Mutating a nanobody against the S23 ribosomal protein

The target was the S23 ribosomal protein from Bacteroidota, or possibly one domain of it: MQSFRDLNCWKEARVFRNLMFELSKSFPVEENYRLVDQLVRSSRGITAAIAEGHGRYHYQENIRYCRVARGSLEETLDHLITALDCRYIAQEQLENYEKHYNTILALLNGYISYLKKRKEN

The starting nanobody, numbered sequentially rather than by an antibody scheme, was: EVQLVESGGGVVQPGGSLRLSCAASGFTISSRTMYWYRQAAGIERELIASITSGGLTWYVDSVKGRFTISRDNSENTMYLQMNSLRAEDTGLYYCATPDYFNPPGNNVWGQGTLVTVSS

Structure prediction before any mutation:
């Protein structure tokens, strides 16, 4: 049985979530229960939703959780834009993080498409 | 069609250097995570280096400090600079990238380029 750890979308999301954790350490201490908490939660939500969907019985349930993961990915980008607006990160940093976001989005969409094809069979 | 073609392998003495190239077609190399794998005779392929679309690099401990992954977007080519080569670095070197159409863990692979480190 293939582990969720073998999924390309999970592998990329894991790198991104760990990058978000490291980034959050640079935010002011006043943000610990605000932006830090939000960024860490949303980014960890990406990998958690992918893993949970993989453990589901039906392809449609798996697809549903992949869409939840996609929503958490979008939320994480919003928090990064907030970090830019607060001047915690530079525009160049946001652009580099957005490259990770685009890669994960493409892999998630590809995985959803794969699951839809498998469901029809 | 996504394709990867490695080149730059050869025979070198211990302590020598080589630069491997991985020419990509069918996608922009900076848009995906790129991998270098190594396969010694009789052993499964081992991930030795990666570079994410955002530029984050990773190396297995056995090559850290000796190998450097990089890319040149104008040439759509990834490189592996290998310095201080050792006999245990001998093997077939593959570049790879995630396959977006055939998840859940498939890669697109090149054909491999052979590196022989002999004294």
């Amino acid at each position: 049985m293939q582990s969720f750890r073998d999924l390309n979308c999970w592998k990329e999301a894991r790198v991104f979530r760990n990058l978000m954790f490291e980034l959050s350490k640079s935010f002011p201490v006043e943000e610990n229960y605000r932006l830090v908490d939000q960024l860490v939660r949303s980014s960890r939500g990406i990998t958690a939703a992918i893993a949970e969907g993989h453990g589901r019985y039906h392809y449609q349930e798996n697809i549903r959780y992949c869409r939840v993961a996609r929503g958490s990915l979008e939320e994480t980008l919003d928090h990064l834009i907030t970090a830019l607006d607060c001047r915690y990160i530079a525009q160049e940093q946001l652009e580099n993080y957005e490259k990770h976001y685009n890669t994960i989005l493409a892999l998630l969409n590809g995985y959803i498409s794969y699951l839809k094809k498998r469901k029809e069979n | 069609e996504v394709q990867l073609v490695e080149s730059g392998g050869g025979v070198v003495q211990p302590g020598g250097s080589l630069r491997l190239s991985c020419a990509a077609s069918g996608f922009t190399i900076s848009s995906r995570t790129m991998y270098w794998y190594r396969q010694a005779a009789g052993i499964e392929r081992e991930l030795i280096a990666s570079i994410t679309s955002g530029g984050l690099t990773w190396y297995v401990d056995s090559v850290k400090g000796r190998f450097t992954i990089s890319r040149d977007n104008s040439e759509n080519t990834m490189y592996l600079q290998m310095n201080s080569l050792r006999a245990e670095d001998t093997g077939l070197y593959y570049c790879a990238t995630p396959d977006y159409f055939n998840p859940p863990g498939n890669n697109v692979w090149g054909q491999g380029t052979l590196v022989t480190v002999s004294s």

All structures and binding outcomes here were predicted computationally, and none was measured.

Round 1 put leucine in place of Tyr100 and valine in place of Pro104, both in the binder's CDR3 loop. Computed against the starting design, the pair was negative for binding. Tyr100 had rested on target Ala106 and Leu107, while Pro104 had nestled against target Leu7, Tyr111 and Tyr114 and shared a backbone hydrogen bond with Asn8. The variant could not be placed reliably, perhaps because two packing rings went at once.

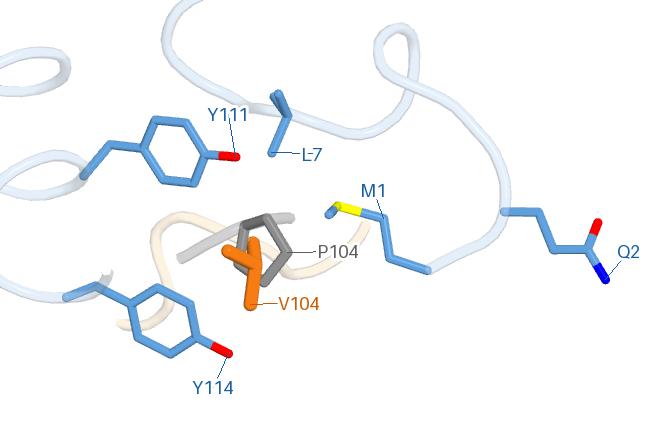
Valine in place of Pro104 near target Leu7, Tyr111 and Tyr114, with the old side chain gray, the new one orange and target residues blue. Each close-up shows one of several predicted models, with close polar atoms joined by dashes; a bond that most other predictions lack is treated as absent in the text.

Round 2 tried serine in place of Pro98 and threonine in place of Asn107, at opposite ends of CDR3. The model said this weakened the interface. Pro98 had leaned on target Asn8, which Asn107 only grazed. Losing proline may have loosened the loop, but no dependable pose emerged to show new contacts.

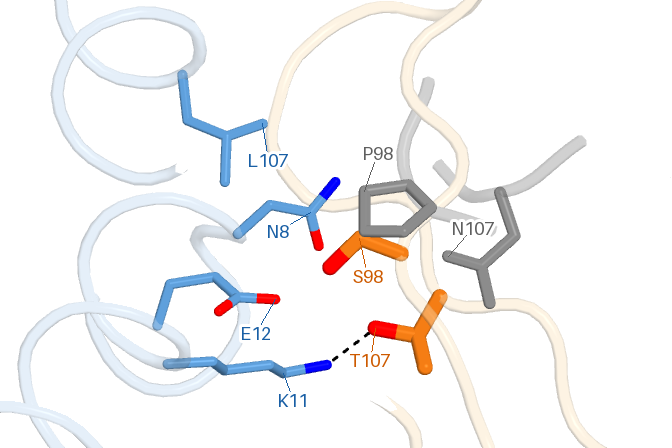
Serine in place of Pro98 and threonine in place of Asn107, near target Asn8, Lys11 and Glu12.

Round 3 introduced threonine in place of Asp99 and leucine in place of Gly105. The substitutions reduced predicted affinity. Both CDR3 residues had only brushed target Asn8, with Gly105 also near Gln2 and Asp6. The variant's placement was uncertain, so crowding by leucine remained only a possibility.

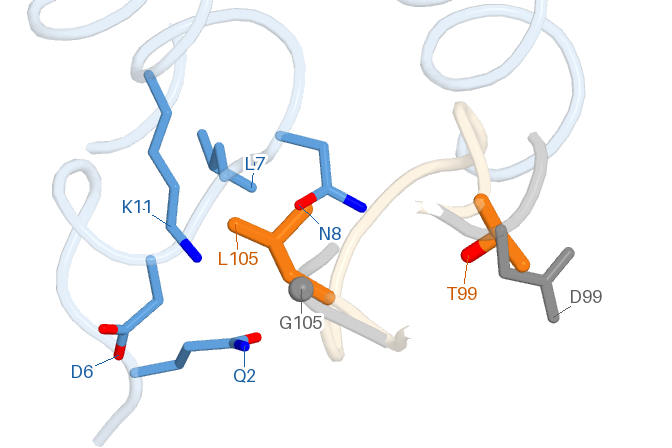
Leucine in place of Gly105 and threonine in place of Asp99, laid onto the earlier pose near target Gln2, Asp6 and Asn8.

Round 4 put glutamine in place of Pro98 and threonine in place of Asn106. Predicted binding went down, and the starting design stayed the best so far. Both positions had engaged target Asn8, the first by packing and the second by a backbone hydrogen bond. With no reliable pose, the fate of those contacts was unclear.

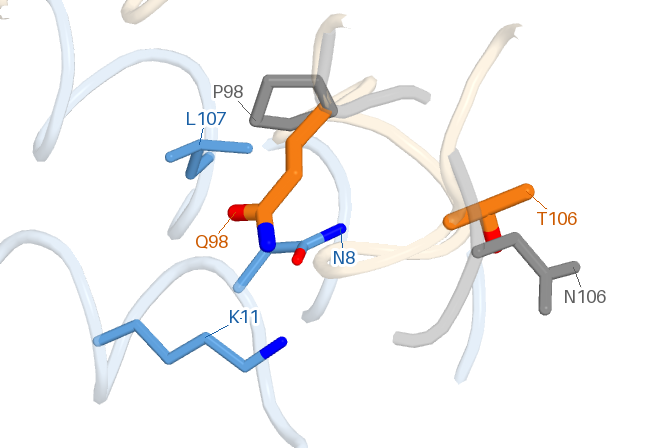
Glutamine in place of Pro98 and threonine in place of Asn106, laid onto the earlier pose near target Asn8 and Lys11.

Round 5 combined serine in place of Pro98, glutamine in place of Asp99, valine in place of Pro104 and threonine in place of Asn107. Carrying these, the nanobody was predicted to be a far stronger binder, and it became the best design so far. Ser98 and Thr107 each hydrogen-bonded to target Lys11, whose amine suits small hydroxyl-bearing partners. Gln99 made a backbone hydrogen bond to target Asn8, and Val104 lay against target Gln2 and Asp6.

The pose also shifted. Binder Tyr35 gained packing with target Val15, and binder Leu56 with target Asn96 and Tyr97, while hydrogen bonds from binder Ser31, Thr52 and Ser53 to target Thr103, His100 and Lys99 disappeared. Three of these mutations had appeared in losing variants, so the gain seemed to depend on Gln99 or on the combination.

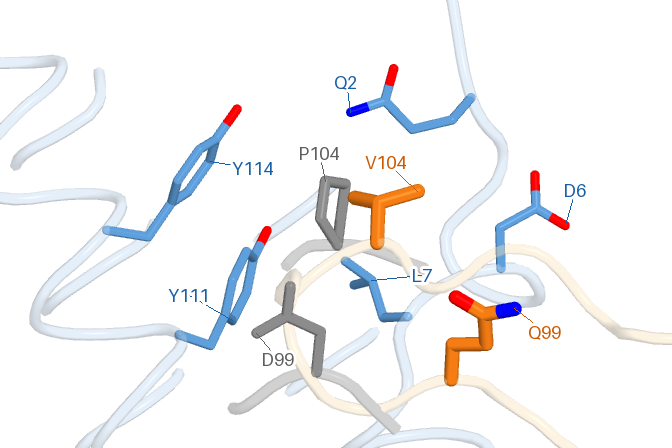
Valine in place of Pro104 and glutamine in place of Asp99, with target Gln2, Asp6, Leu7, Tyr111 and Tyr114.

Round 6 added asparagine in place of Arg32, leucine in place of Thr52, leucine in place of Tyr100 and isoleucine in place of Val104. Against the round 5 design, the computed result was strongly negative for binding. Arg32 in CDR1 had made no lasting contact, but Thr52 in CDR2 had touched target His100. Tyr100 had lain against target Asn8, Glu12 and Leu107, hydrogen-bonding to Glu12, and Val104 had met target Gln2 and Asp6. No trustworthy pose remained, and no single mutation could be blamed.

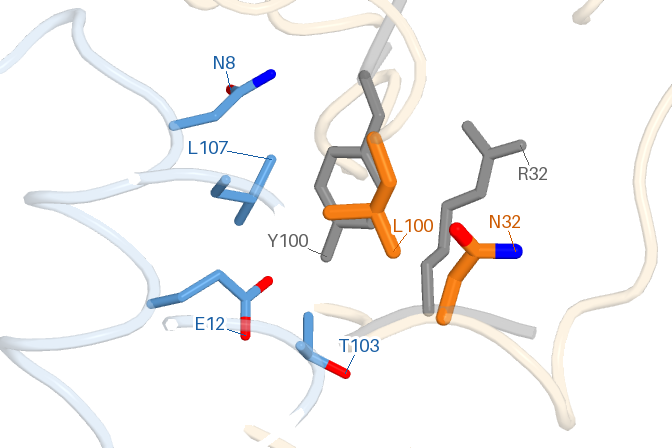
Leucine in place of Tyr100 and asparagine in place of Arg32, near target Asn8, Glu12, Thr103 and Leu107.

Round 7 tried histidine in place of Ser98 and arginine in place of Tyr100. According to the model, this greatly weakened the interface. The old residues had hydrogen-bonded to target Lys11 and Glu12, respectively. Arginine might in principle have paired with that glutamate, but the variant found no settled position. Histidine may have been too bulky for serine's site.

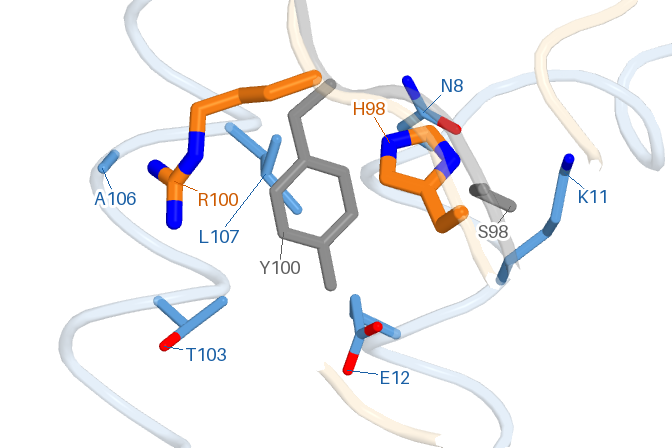
Arginine in place of Tyr100 and histidine in place of Ser98, laid onto the earlier pose near target Asn8, Lys11 and Glu12.

Round 8 put proline in place of Ser98 and tyrosine in place of Phe101. The substitutions sharply reduced predicted affinity. Proline, which has no hydroxyl, traded the hydrogen bond to target Lys11 for packing against Asn8, while neither ring at binder position 101 held a steady contact. Binder Gly105 also lost its backbone bond to Lys11. New packing on target Glu12, Val15 and Leu19 apparently did not compensate.

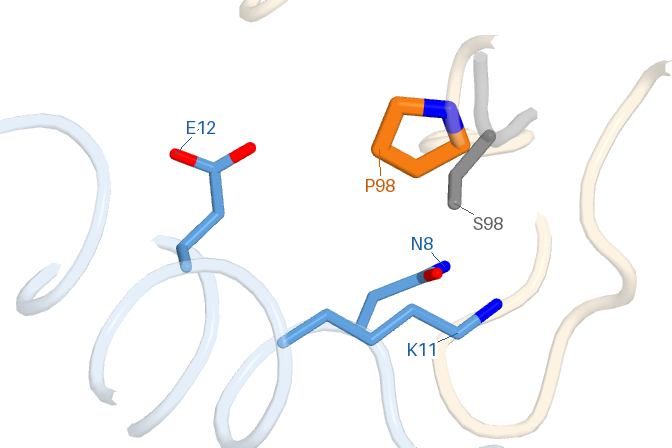
Proline in place of Ser98, near target Asn8, Lys11 and Glu12.

Round 9 introduced leucine in place of Thr57, asparagine in place of Trp58, and glutamate in place of both Gly105 and Thr107. Expected binding went far down. In CDR2, Thr57 had grazed target Leu19 and Trp58 had covered target Asn18. Gly105 and Thr107 had both hydrogen-bonded to target Lys11. Despite offering that lysine two opposite charges, the variant had no convincing pose.

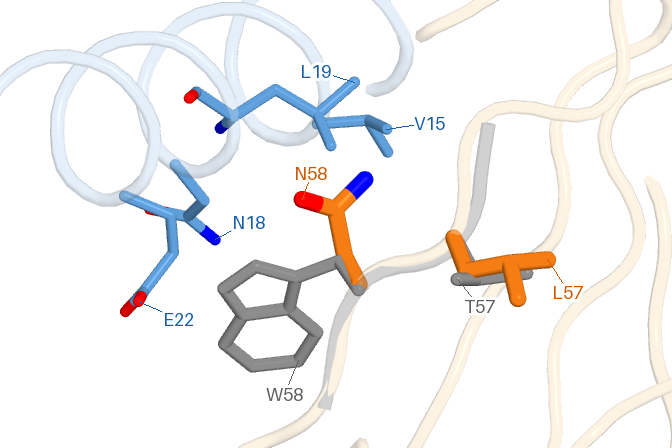
Asparagine in place of Trp58 and leucine in place of Thr57, laid onto the earlier pose near target Asn18 and Leu19.

Round 10 used tyrosine in place of Thr52, alanine in place of Tyr100, lysine in place of Val104 and asparagine in place of Gly105. With these, the nanobody was predicted to be a far weaker binder than the best design so far. The replaced residues had contacted much of the target site, including His100, Glu12, Asp6 and Lys11. The variant could not be positioned with confidence, and the effects of size and charge could not be separated.

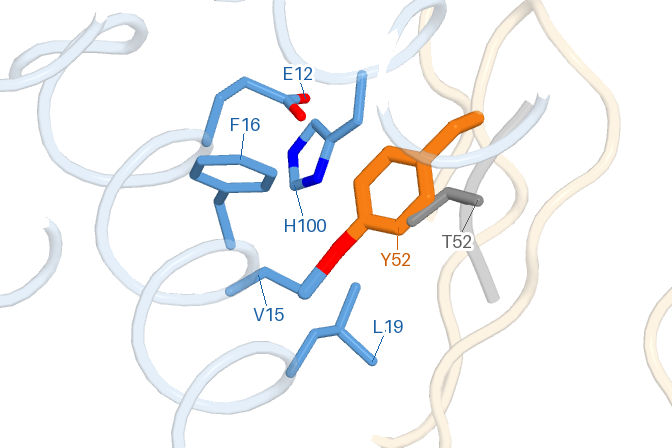
Tyrosine in place of Thr52, near target Glu12, Val15, Phe16, Leu19 and His100.

Round 11 put lysine in place of Thr57 and leucine in place of Tyr100. Computed against the round 5 design, the pair was positive for binding, and both mutations were carried forward. Lys57 only skimmed target Leu19, as threonine had. Leu100 gave up tyrosine's packing and its hydrogen bond to target Glu12, keeping a faint touch on Asn8. A backbone bond to Asn8 passed from binder Asn102 to Phe101, and binder Thr107 lost its bond to target Lys11. These contacts did not explain the gain.

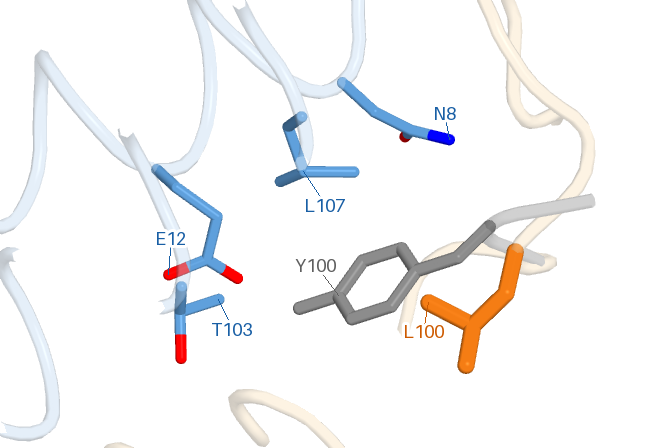
Leucine in place of Tyr100, near target Asn8, Glu12, Thr103 and Leu107.

Round 12 tried leucine in place of Ile29, proline in place of Ser98, and aspartate in place of both Gln99 and Phe101. The modelled interface was weaker than that of the round 11 design. Binder positions 29 and 99 changed little in their contacts, but Pro98 again forfeited the bond to target Lys11, and Asp101 lost the backbone bond to target Asn8. Binder Pro103 also let go of target Asn8 and Tyr111, while new contacts formed with target Glu12 and Val15.

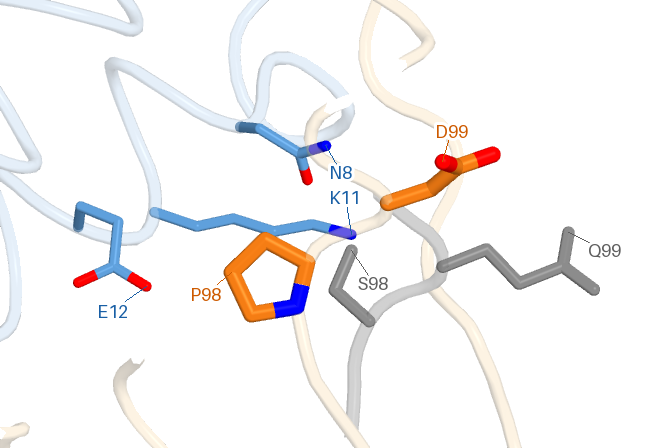
Proline in place of Ser98 and aspartate in place of Gln99, near target Asn8, Lys11 and Glu12.

Round 13 introduced glycine in place of Ser98, arginine in place of Leu100, leucine in place of Pro103 and serine in place of Asn106. The substitutions greatly reduced computed affinity. Leu100 and Asn106 had made only light contacts. Ser98, however, had bonded to target Lys11, and Pro103 had occupied the patch formed by target Leu7, Tyr111 and Tyr114 while pairing backbones with Asn8. Disturbing these two was a plausible cause, although the new pose was too uncertain to tell.

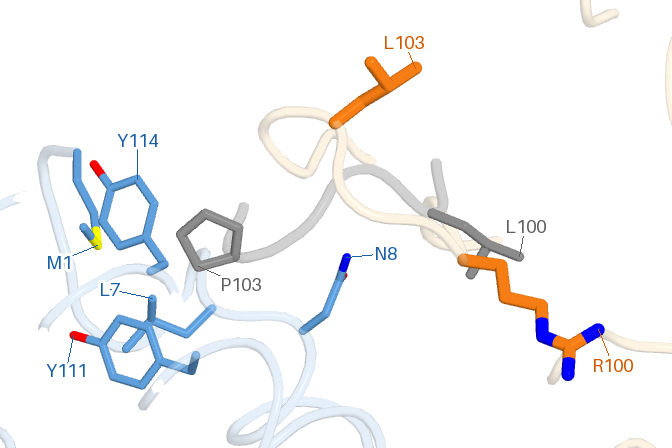
Leucine in place of Pro103 and arginine in place of Leu100, laid onto the earlier pose near target Leu7, Asn8, Tyr111 and Tyr114.

Round 14 put phenylalanine in place of Asn102 and methionine in place of Pro103. Predicted binding went down steeply. Asn102 had sat against target Gly110, beside the patch held by Pro103. The pose shifted, neither new residue kept a steady contact, and binder Phe101 lost its backbone bond to target Asn8. This suggested that a compact loop shape mattered more here than added hydrophobic bulk.

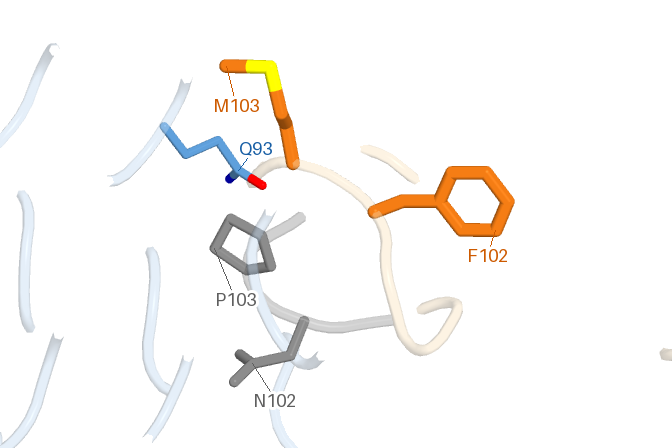
Methionine in place of Pro103 and phenylalanine in place of Asn102, with the old binder laid onto the new pose and target Gln93 drawn.

Round 15 combined phenylalanine in place of Tyr35, tyrosine in place of Phe101, leucine in place of Pro103 and valine in place of Gly105. Carrying these, the binder was expected to be far weaker than the best design so far. Tyr35 in CDR1 had rested on target Val15, and the three CDR3 residues had made backbone hydrogen bonds to target Asp6, Asn8 and Lys11. No clear pose resulted. Replacing proline and glycine may have changed the turn that presented those bonds.

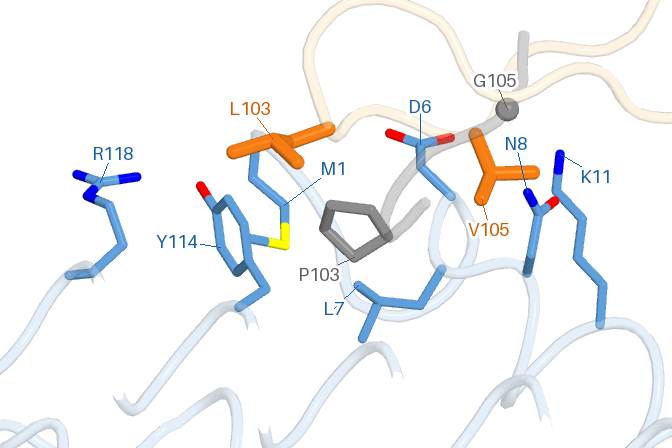
Valine in place of Gly105 and leucine in place of Pro103, laid onto the earlier pose near target Asp6, Leu7, Asn8, Lys11 and Tyr114.

Round 16 tried leucine in place of Ile29 and aspartate in place of Phe101. Computed against the round 11 design, this was positive for binding and gave a new best design so far. Neither Leu29 in CDR1 nor Asp101 held a steady contact, so the effect was probably indirect. Binder Val104 left target Asp6, took over the backbone pairing with Asn8 from binder Pro103, and met target Tyr114. Pro103 lost target Tyr111, and framework Leu47 gained target Arg14. Round 12 had contained the same pair, which pointed to Pro98, Asp99 or both as the liability there.

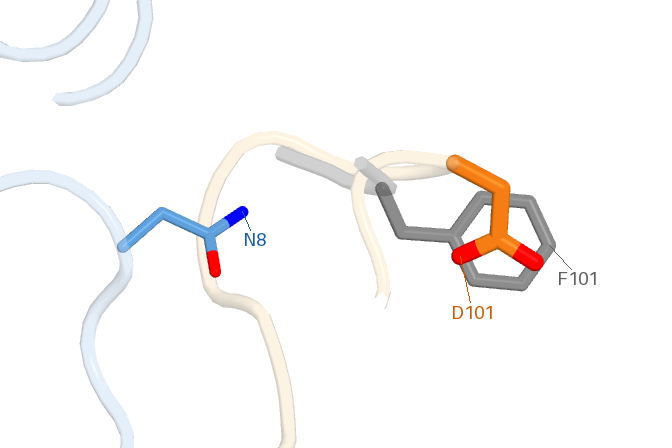
Aspartate in place of Phe101, near target Asn8.

Round 17 used tyrosine in place of Trp58, leucine in place of Ser98, aspartate in place of Leu100 and leucine in place of Asn106. The substitutions reduced predicted affinity by a wide margin. Tyr58 hydrogen-bonded to target Asn18 and reached Leu19, and Leu98 pressed against target Asn8, Lys11 and Glu12. Yet both new leucines lost their predecessors' hydrogen bonds to Lys11, Asp100 lost the packing on Asn8, and binder Val104 lost its backbone pairing there. These losses apparently outweighed the added contacts.

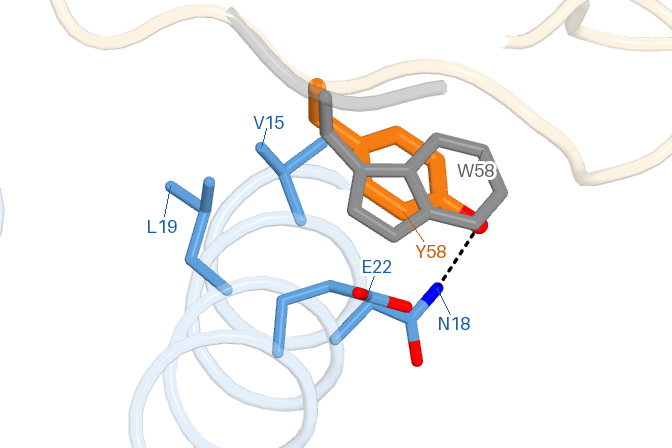
Tyrosine in place of Trp58, near target Val15, Asn18, Leu19 and Glu22.

The best design overall came from round 16. It carried Leu29, Lys57, Ser98, Gln99, Leu100, Asp101, Val104 and Thr107, had a confidently modelled interface, and was predicted to bind far better than the start.

Its sequence was: EVQLVESGGGVVQPGGSLRLSCAASGFTLSSRTMYWYRQAAGIERELIASITSGGLKWYVDSVKGRFTISRDNSENTMYLQMNSLRAEDTGLYYCATSQLDNPVGNTVWGQGTLVTVSS

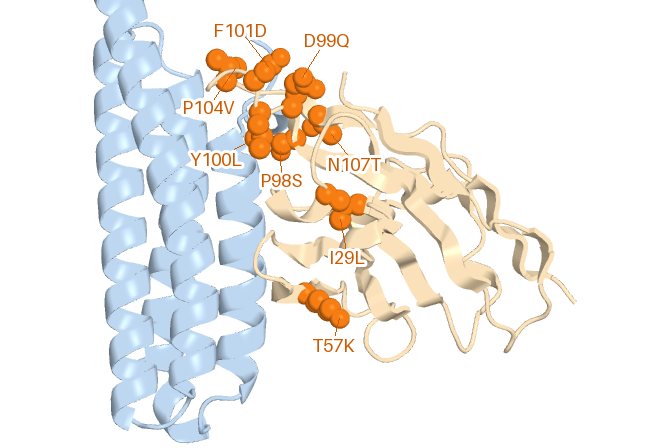
The whole final complex, with the target pale blue, the binder pale orange and the side chains that differ from the start as orange spheres.

Taken together, the predictions favored a CDR3 that hydrogen-bonded to target Asn8 and Lys11. Binder Gln99, Asn102 and Val104 made backbone bonds to Asn8, with Leu100 packed alongside. Lys11 was met by the small hydroxyl-bearing Ser98 and Thr107 and by a backbone bond from Asn106. Compact nonpolar residues suited the loop tip, where Pro103 lay on target Tyr114 and Val104 on target Met1, Leu7 and Tyr114.

Outside CDR3, the favored design set aromatic Tyr35 and Trp58 against target Val15 and Asn18, aliphatic Leu47 against target Arg14, and Leu56 against target Leu19, Asn96 and Tyr97. Binder Thr33 and Thr52 met target Glu12 and His100. Framework Asp61 and Lys64 formed salt bridges with target Lys25 and Glu22, although Asp61 also lay near the like-charged Glu22. None of these positions was tested alone.

Once this pose was established, the predictions disfavored every variant that replaced binder Ser98, Pro103 or Gly105, though always alongside other mutations. They also disfavored gaining packing on target Glu12 and Val15 at the cost of hydrogen bonds to Lys11.